The starting design was a helical minibinder of 75 residues, for which the predictions found no reliable placement on its target, thioredoxin from Diabrotica. All structures and binding outcomes here are computational estimates, and none was measured.

Target sequence: MLIEIENKADLQNRLKEAGDSLVILEFIASWCGPCKMIGPKVEQLAKRFQDILFFRIDVDEFEDISLQYEVTSMPTFVFMQNNETLETLIGANSEKLVQAVNTYYSLSD

Starting binder: SKEELKEFLKEMYTREDALVEKLKEEGASKEERLEARKEFQKDFQKEHGIEMDEEDWEKFMMAALPLRKEIRREQ

Modelled complex:
């Protein structure tokens, strides 16, 4: 399930509401070409794994959040569960993204 | 200089954010707002006599991420 984050309070509320769900934060920007290229794959994964919460975060709108998660390159995917970071993937590698989603989804059951 | 870079970025972010907030109020989609940011940044570069290709601009913006926190604290 793909959710566009509109403000900081929205993100914090949705993280609290996520409970035990696997959460994936996707950090993007308008000037990031690779972010556009991997977008369709992220949408495909979000449709396939409706139990997983994908939060899409624009770093130009949410600088404090991007700095909190130490985003240094884009796209960055932060896998989270129960307010813990499980793994951070950097770059637009569709195969690694799919592998990580399958891995952490299996473990979250 | 670092101070000149921070002033350049401060002006850009301030104007870009104002544009995006107006677009949100007008009901623009997330995709439309992202495209507007991209177009604004190209226009802003031209206003300041800067011409970078998309790859160089990406590198510049990526390197600028840490400075954004400093810029917001000063505002």

Each mutant was made from the working design, meaning the best binder up to that point, and compared with it. All swaps were in the binder.

Checked in silico, Lys24Pro looked like a downgrade and was dropped. Neither version had a dependable pose, so contacts offered no explanation, though proline lacks the backbone hydrogen a helix needs and may have disturbed helix 1.

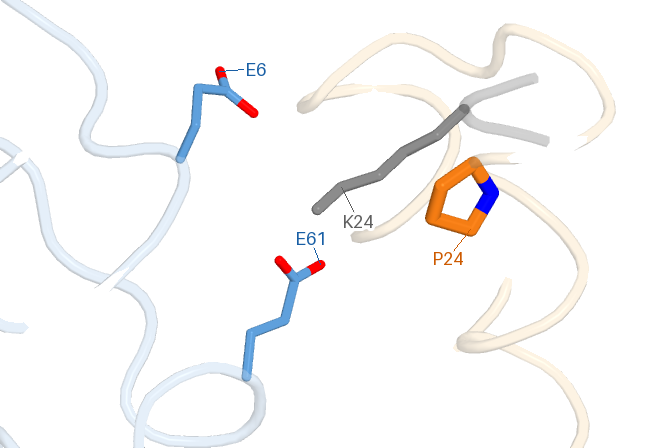
Lys24Pro is shown with target Glu6 and Glu61, the old side chain in gray, the new one in orange and target residues in blue. Each close-up shows one of several predicted models, with close polar atoms joined by dashes; the description keeps to bonds found in a majority of the models.

With Met62His, in helix 3, predicted binding came out about equal to that of the working design. The binder's placement was uncertain with either side chain, and methionine stayed.

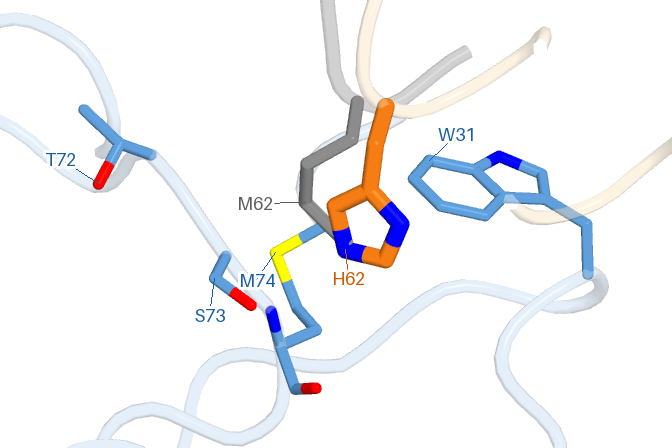
Met62His is shown with target Trp31, Thr72, Ser73 and Met74.

The Asp17Met swap increased the binder's predicted affinity and entered the working design. A credible pose now emerged, with Met17 in helix 1 lying against target Asp60 and Glu61. Aspartate would probably have been repelled by that acidic pair, whereas methionine offered an uncharged, flexible chain to pack with.

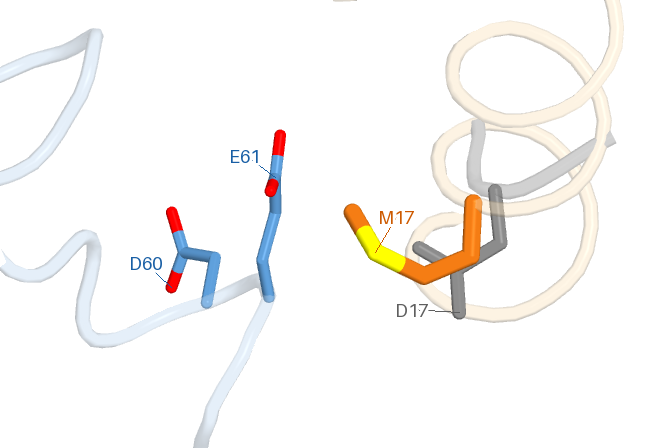
Asp17Met is shown with target Asp60 and Glu61.

Glu35Ala was predicted to preserve affinity and was not adopted. The glutamate, in helix 2, only grazed target Lys36, and alanine made no lasting contact, so that charge pair apparently contributed little.

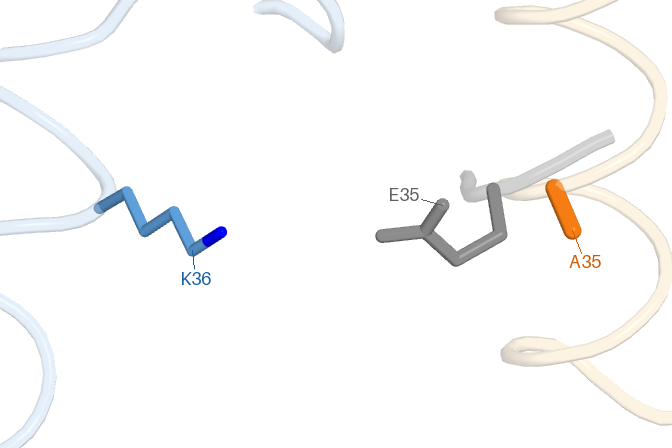
Glu35Ala is shown with target Lys36.

In silico, Met61Leu looked like an upgrade and was kept. Both side chains reached from helix 3 to target Trp31, and the less flexible leucine may have fitted its ring better. Other contacts changed too: binder Tyr13 came to rest on target Asp60, while binder Val20, Leu65 and Arg72 lost their contacts with target Glu61, Trp31 and Glu63, respectively.

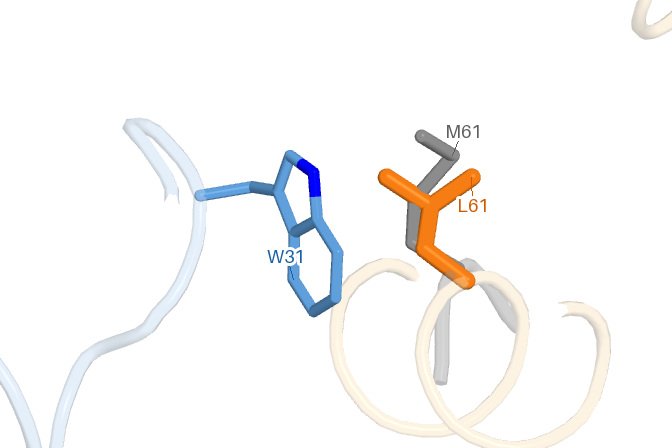
Met61Leu is shown with target Trp31.

With Glu16Leu, Glu58Thr, Met62Val and Arg68Gln together, computed binding came out far weaker, and the mutant, which had no reliable pose, was dropped. Binder Glu16 had been near the like charge of target Asp60, but the other three had made favorable-looking contacts from helix 3. Glu58 had lain against target Trp31 and Cys32 and hydrogen bonded to the Gly33 backbone, Met62 had covered target Trp31, Ser73 and Met74, and Arg68 had formed salt bridges with target Asp60 and Glu63. The loss could not be assigned to one swap.

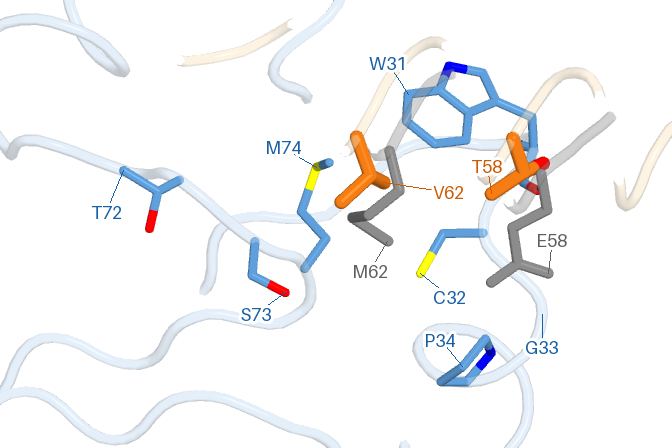
Glu58Thr and Met62Val are shown with target Trp31 to Pro34 and Thr72 to Met74.

The Arg33Gly swap decreased modelled affinity and was set aside. It removed a salt bridge from helix 2 to target Glu6, and glycine supplied no contact in its place, which may have mattered in this pose.

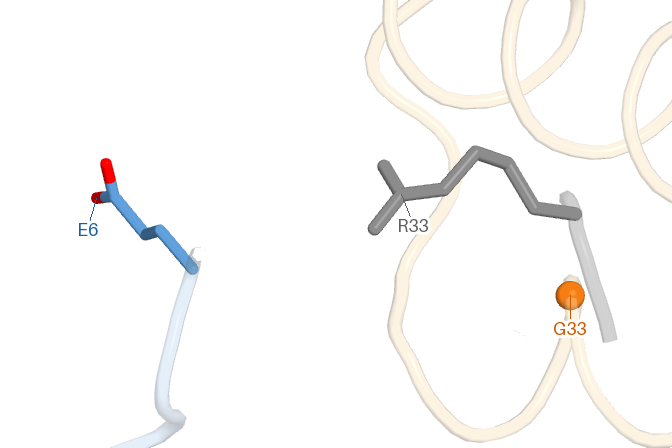
Arg33Gly is shown with target Glu6.

Glu16Trp was predicted to reduce affinity sharply, so the working design stood. The swap removed a negative charge near target Asp60, but the tryptophan only brushed that residue, and binder Tyr13 and Met17 both lost their packing against it. New contacts from binder Arg33 and Arg37 to target Glu61, and from binder Leu65 to target Thr72, apparently did not compensate.

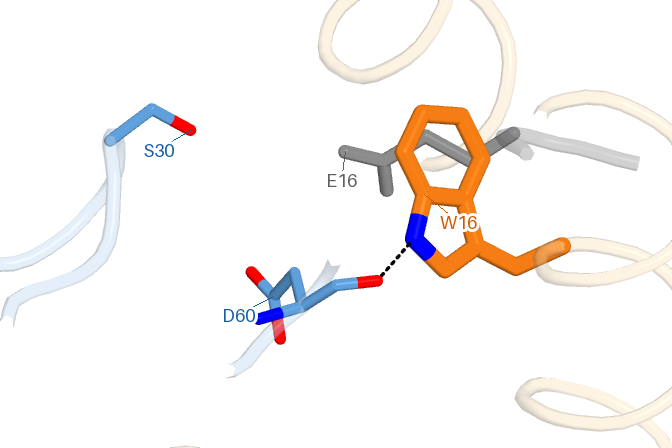
Glu16Trp is shown with target Ser30 and Asp60.

Checked computationally, Leu65Met with Lys69Ala looked like a wash, and neither was kept. Binder position 65 extended its packing from target Met74 to Trp31 and Thr72 as well. Position 69 gave up a hydrogen bond to the backbone of target Val71 and most of its contact with target Leu67. The two helix 3 changes may have offset each other.

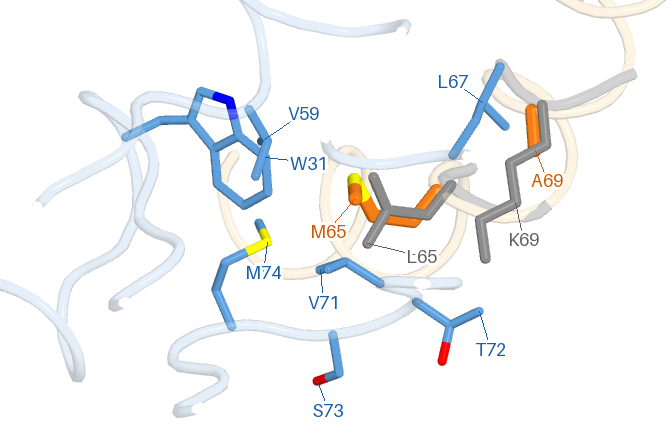
Leu65Met and Lys69Ala are shown with target residues including Trp31, Leu67, Val71, Thr72 and Met74.

With Met17Ile, predicted binding came out far weaker, and methionine was retained. Its packing on target Asp60 and Glu61 gave way to an uncertain pose. Isoleucine is also hydrophobic, but it is shorter and branches near the backbone, suggesting that reach and shape mattered here.

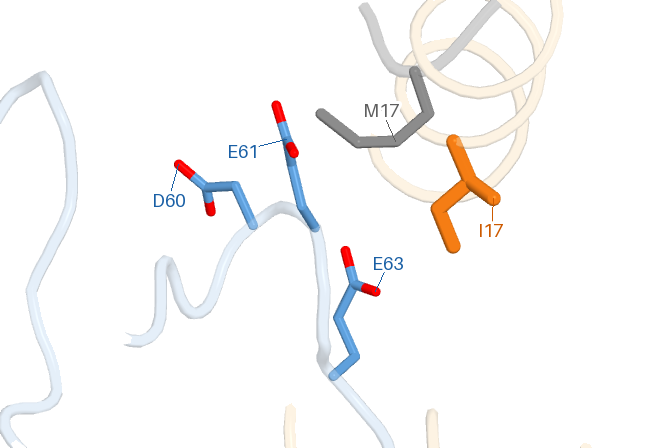
Met17Ile is shown with target Asp60, Glu61 and Glu63.

Together, Met17Gln and Leu61Asn greatly decreased expected affinity and were dropped. Polar amides replaced the hydrophobic side chains resting on the target's Asp60 and Glu61 pair and on its Trp31, and the binder no longer docked convincingly. Either swap, or both, could have been responsible.

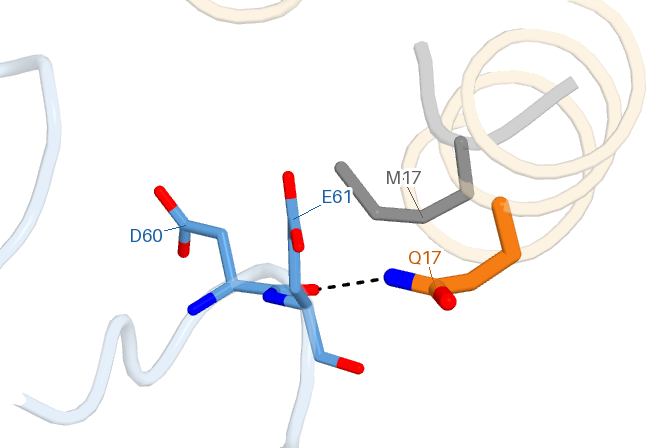
Met17Gln is shown with target Asp60 and Glu61.

A mutant combining Lys24Tyr, Lys30Asp, Arg37Pro and Met62Phe was predicted to reduce affinity greatly and was discarded. It had no dependable pose. Binder Lys24 had formed a salt bridge with target Glu61, Lys30 with target Glu4, and Arg37 with target Asp58, Asp60 and Glu61. Losing those charges, putting proline in helix 2 and crowding target Trp31 with phenylalanine were all plausible causes.

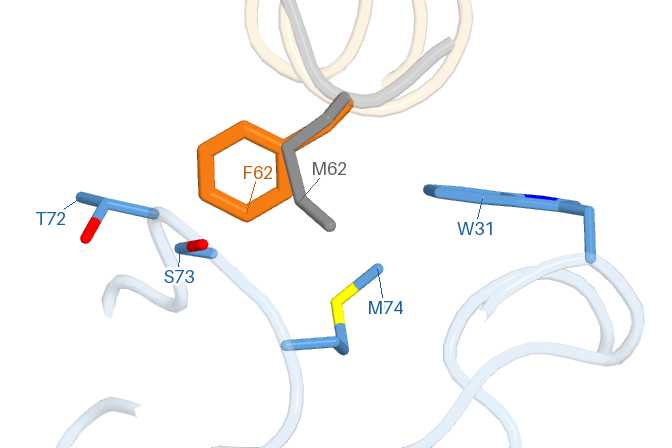
Met62Phe is shown with target Trp31 and Thr72 to Met74, with the mutant laid onto the earlier design's pose.

In silico, Arg37Asp looked like a major downgrade, and arginine stayed. It had paired with target Asp58, Asp60 and Glu61, whereas the mutant could not be placed reliably. Presenting another acid to that cluster probably turned attraction into repulsion.

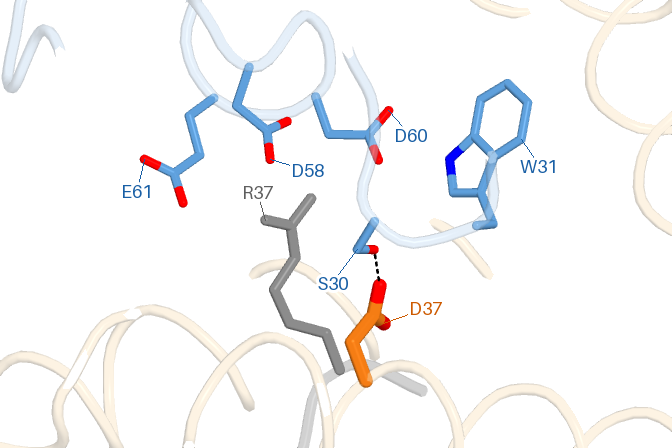
Arg37Asp is shown with target Ser30, Trp31, Asp58, Asp60 and Glu61.

With Met62Leu, modelled binding came out weaker, and the swap was dropped. Leucine still met target Trp31 and Ser73 but no longer packed against Met74, suggesting that methionine's longer, unbranched chain was better at spanning these target loops.

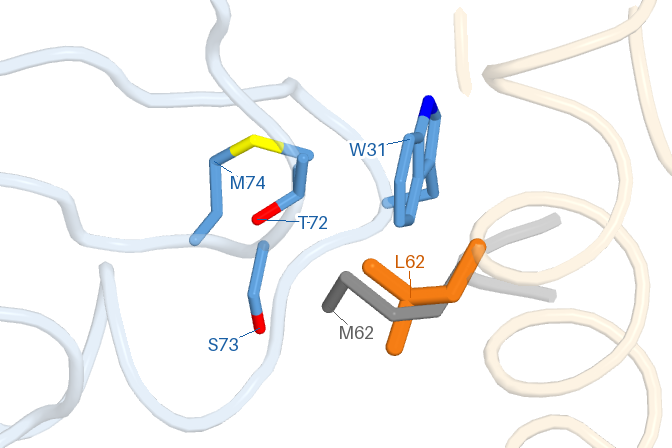
Met62Leu is shown with target Trp31, Thr72, Ser73 and Met74.

Ser1Gly and Arg15Lys together increased predicted affinity and joined the working design. Neither the chain's first residue nor position 15 in helix 1 had a persistent target contact before or after, so the contacts did not explain the gain.

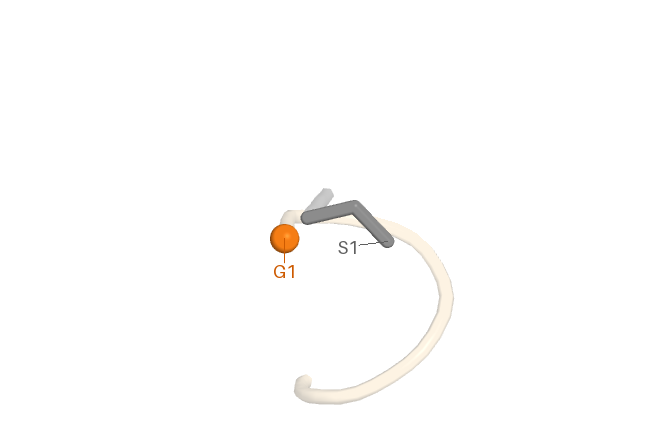
Ser1Gly is shown with no target residue near enough to draw.

Lys2Glu, Phe8Leu and Glu16Trp, all in helix 1, were predicted to enhance affinity as a set and were carried forward. Positions 2 and 8 stayed off the interface, but the pose shifted. Where Glu16 had only skimmed target Ser30, Trp16 lay against target Trp31 and Asp60 and hydrogen bonded to the latter. Binder Tyr13 and Met17 moved over to target Glu63, and binder Val20 met target Asp60. Since Glu16Trp alone had fared very poorly in an earlier working design, its value probably depended on the surrounding sequence and on a pose that accommodated the ring.

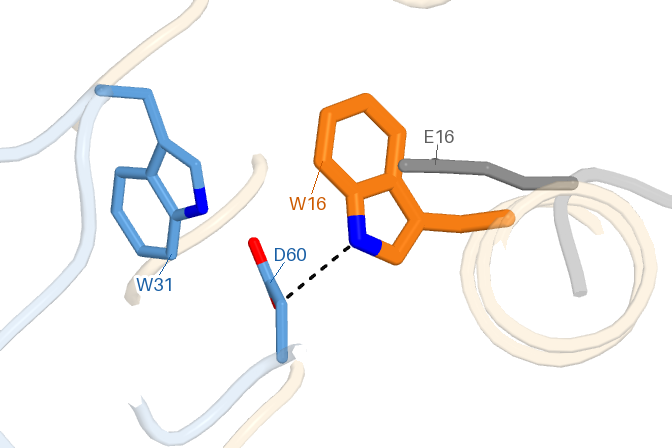
Glu16Trp is shown with target Trp31 and Asp60, with the old binder laid onto the new pose.

Checked in silico, Lys24Ser with Pro66Ala looked like a large downgrade and was rejected. Binder Lys24 had rested on target Glu61 and hydrogen bonded to its backbone, while binder Pro66 had sat against target Thr72. Both smaller replacements hardly reached those partners, and either loss could have mattered. New contacts from binder Arg37 to target Glu61 and from binder Arg68 to target Ser66 did not rescue the mutant.

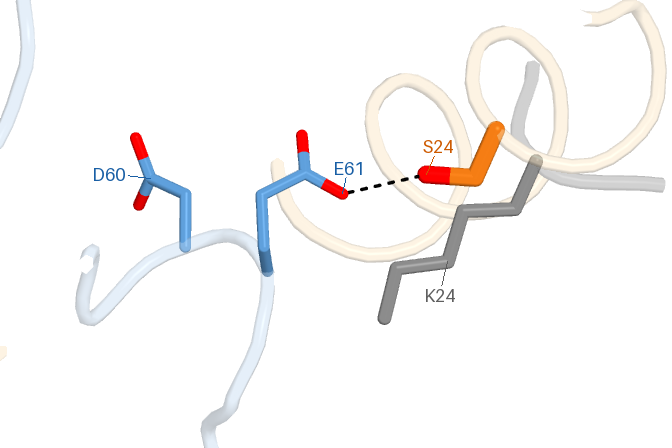
Lys24Ser is shown with target Asp60 and Glu61.

With Thr14Ile, Arg33Gly, Leu34Arg and Asp56Glu, computed binding came out stronger, and all four were kept. None of the new residues held a steady target contact. Binder position 33 lost its salt bridge, by now with target Glu61, and binder Arg37 lost a hydrogen bond to target Ser30, so the contacts left the gain unexplained. Arg33Gly, unfavorable earlier on its own, was at least tolerated in this setting.

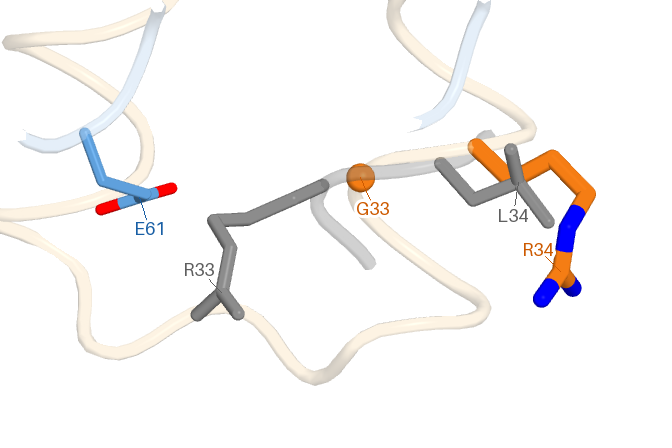
Arg33Gly and Leu34Arg are shown with target Glu61.

Glu58Arg with Arg68Glu was predicted to reduce affinity severely and was dropped. Binder Glu58 had fitted against target Trp31 and Cys32 and bonded to the Gly33 backbone. Binder Arg68 had lain along target Leu67, hydrogen bonding to Ser66 and the Val71 backbone. With both charges reversed, no trustworthy pose remained, perhaps because hydrogen bond acceptors and donors had also been exchanged.

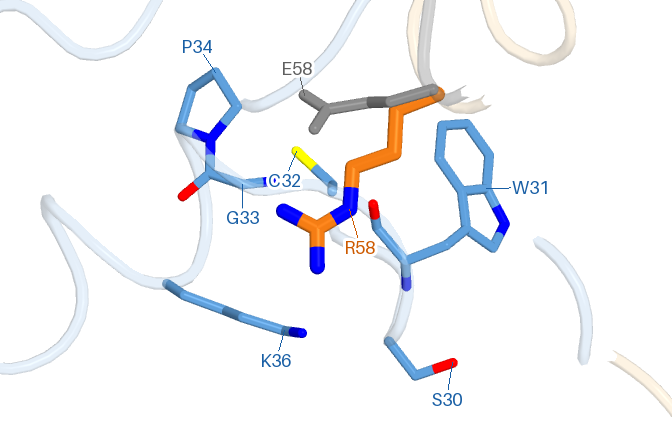
Glu58Arg is shown with target Ser30 to Pro34 and Lys36, with the mutant laid onto the earlier design's pose.

The best design overall carried Ser1Gly, Lys2Glu, Phe8Leu, Thr14Ile, Arg15Lys, Glu16Trp, Asp17Met, Arg33Gly, Leu34Arg, Asp56Glu and Met61Leu. It was predicted to bind far better than the start, through a confidently modelled interface formed by helices 1 and 3.

Final binder: GEEELKELLKEMYIKWMALVEKLKEEGASKEEGREARKEFQKDFQKEHGIEMDEEEWEKFLMAALPLRKEIRREQ

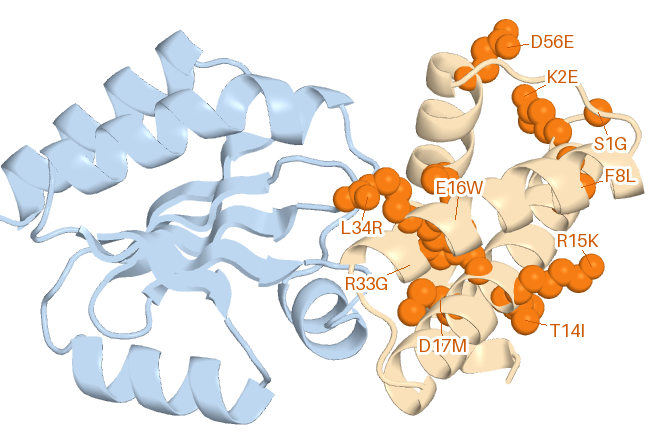
The final complex is shown with the target in pale blue, the binder in pale orange and side chains that differ from the start as orange spheres.

Against this target, the predictions favored hydrophobic cover for Trp31 and the loop from Thr72 to Met74. Binder Leu61, Met62, Leu65 and Pro66 supplied it, with single swaps preferring leucine over methionine at 61 and the reverse at 62. On either side, binder Glu58 and Arg68 provided an acceptor and a donor for the target's backbone at Gly33 and Val71, although neither was changed alone.

Along the target's acidic Asp60, Glu61 and Glu63, the predictions favored uncharged packing supported by hydrogen bond donors. In the binder, that meant flexible Met17, aromatic Tyr13, hydrophobic Val20, long, basic Lys24 and, where the pose allowed it, Trp16. They disfavored aspartate at binder positions 17 or 37, isoleucine at 17 and proline at 24, as well as combinations that shortened the interface side chains, made the hydrophobic ones polar or reversed the charges at 58 and 68.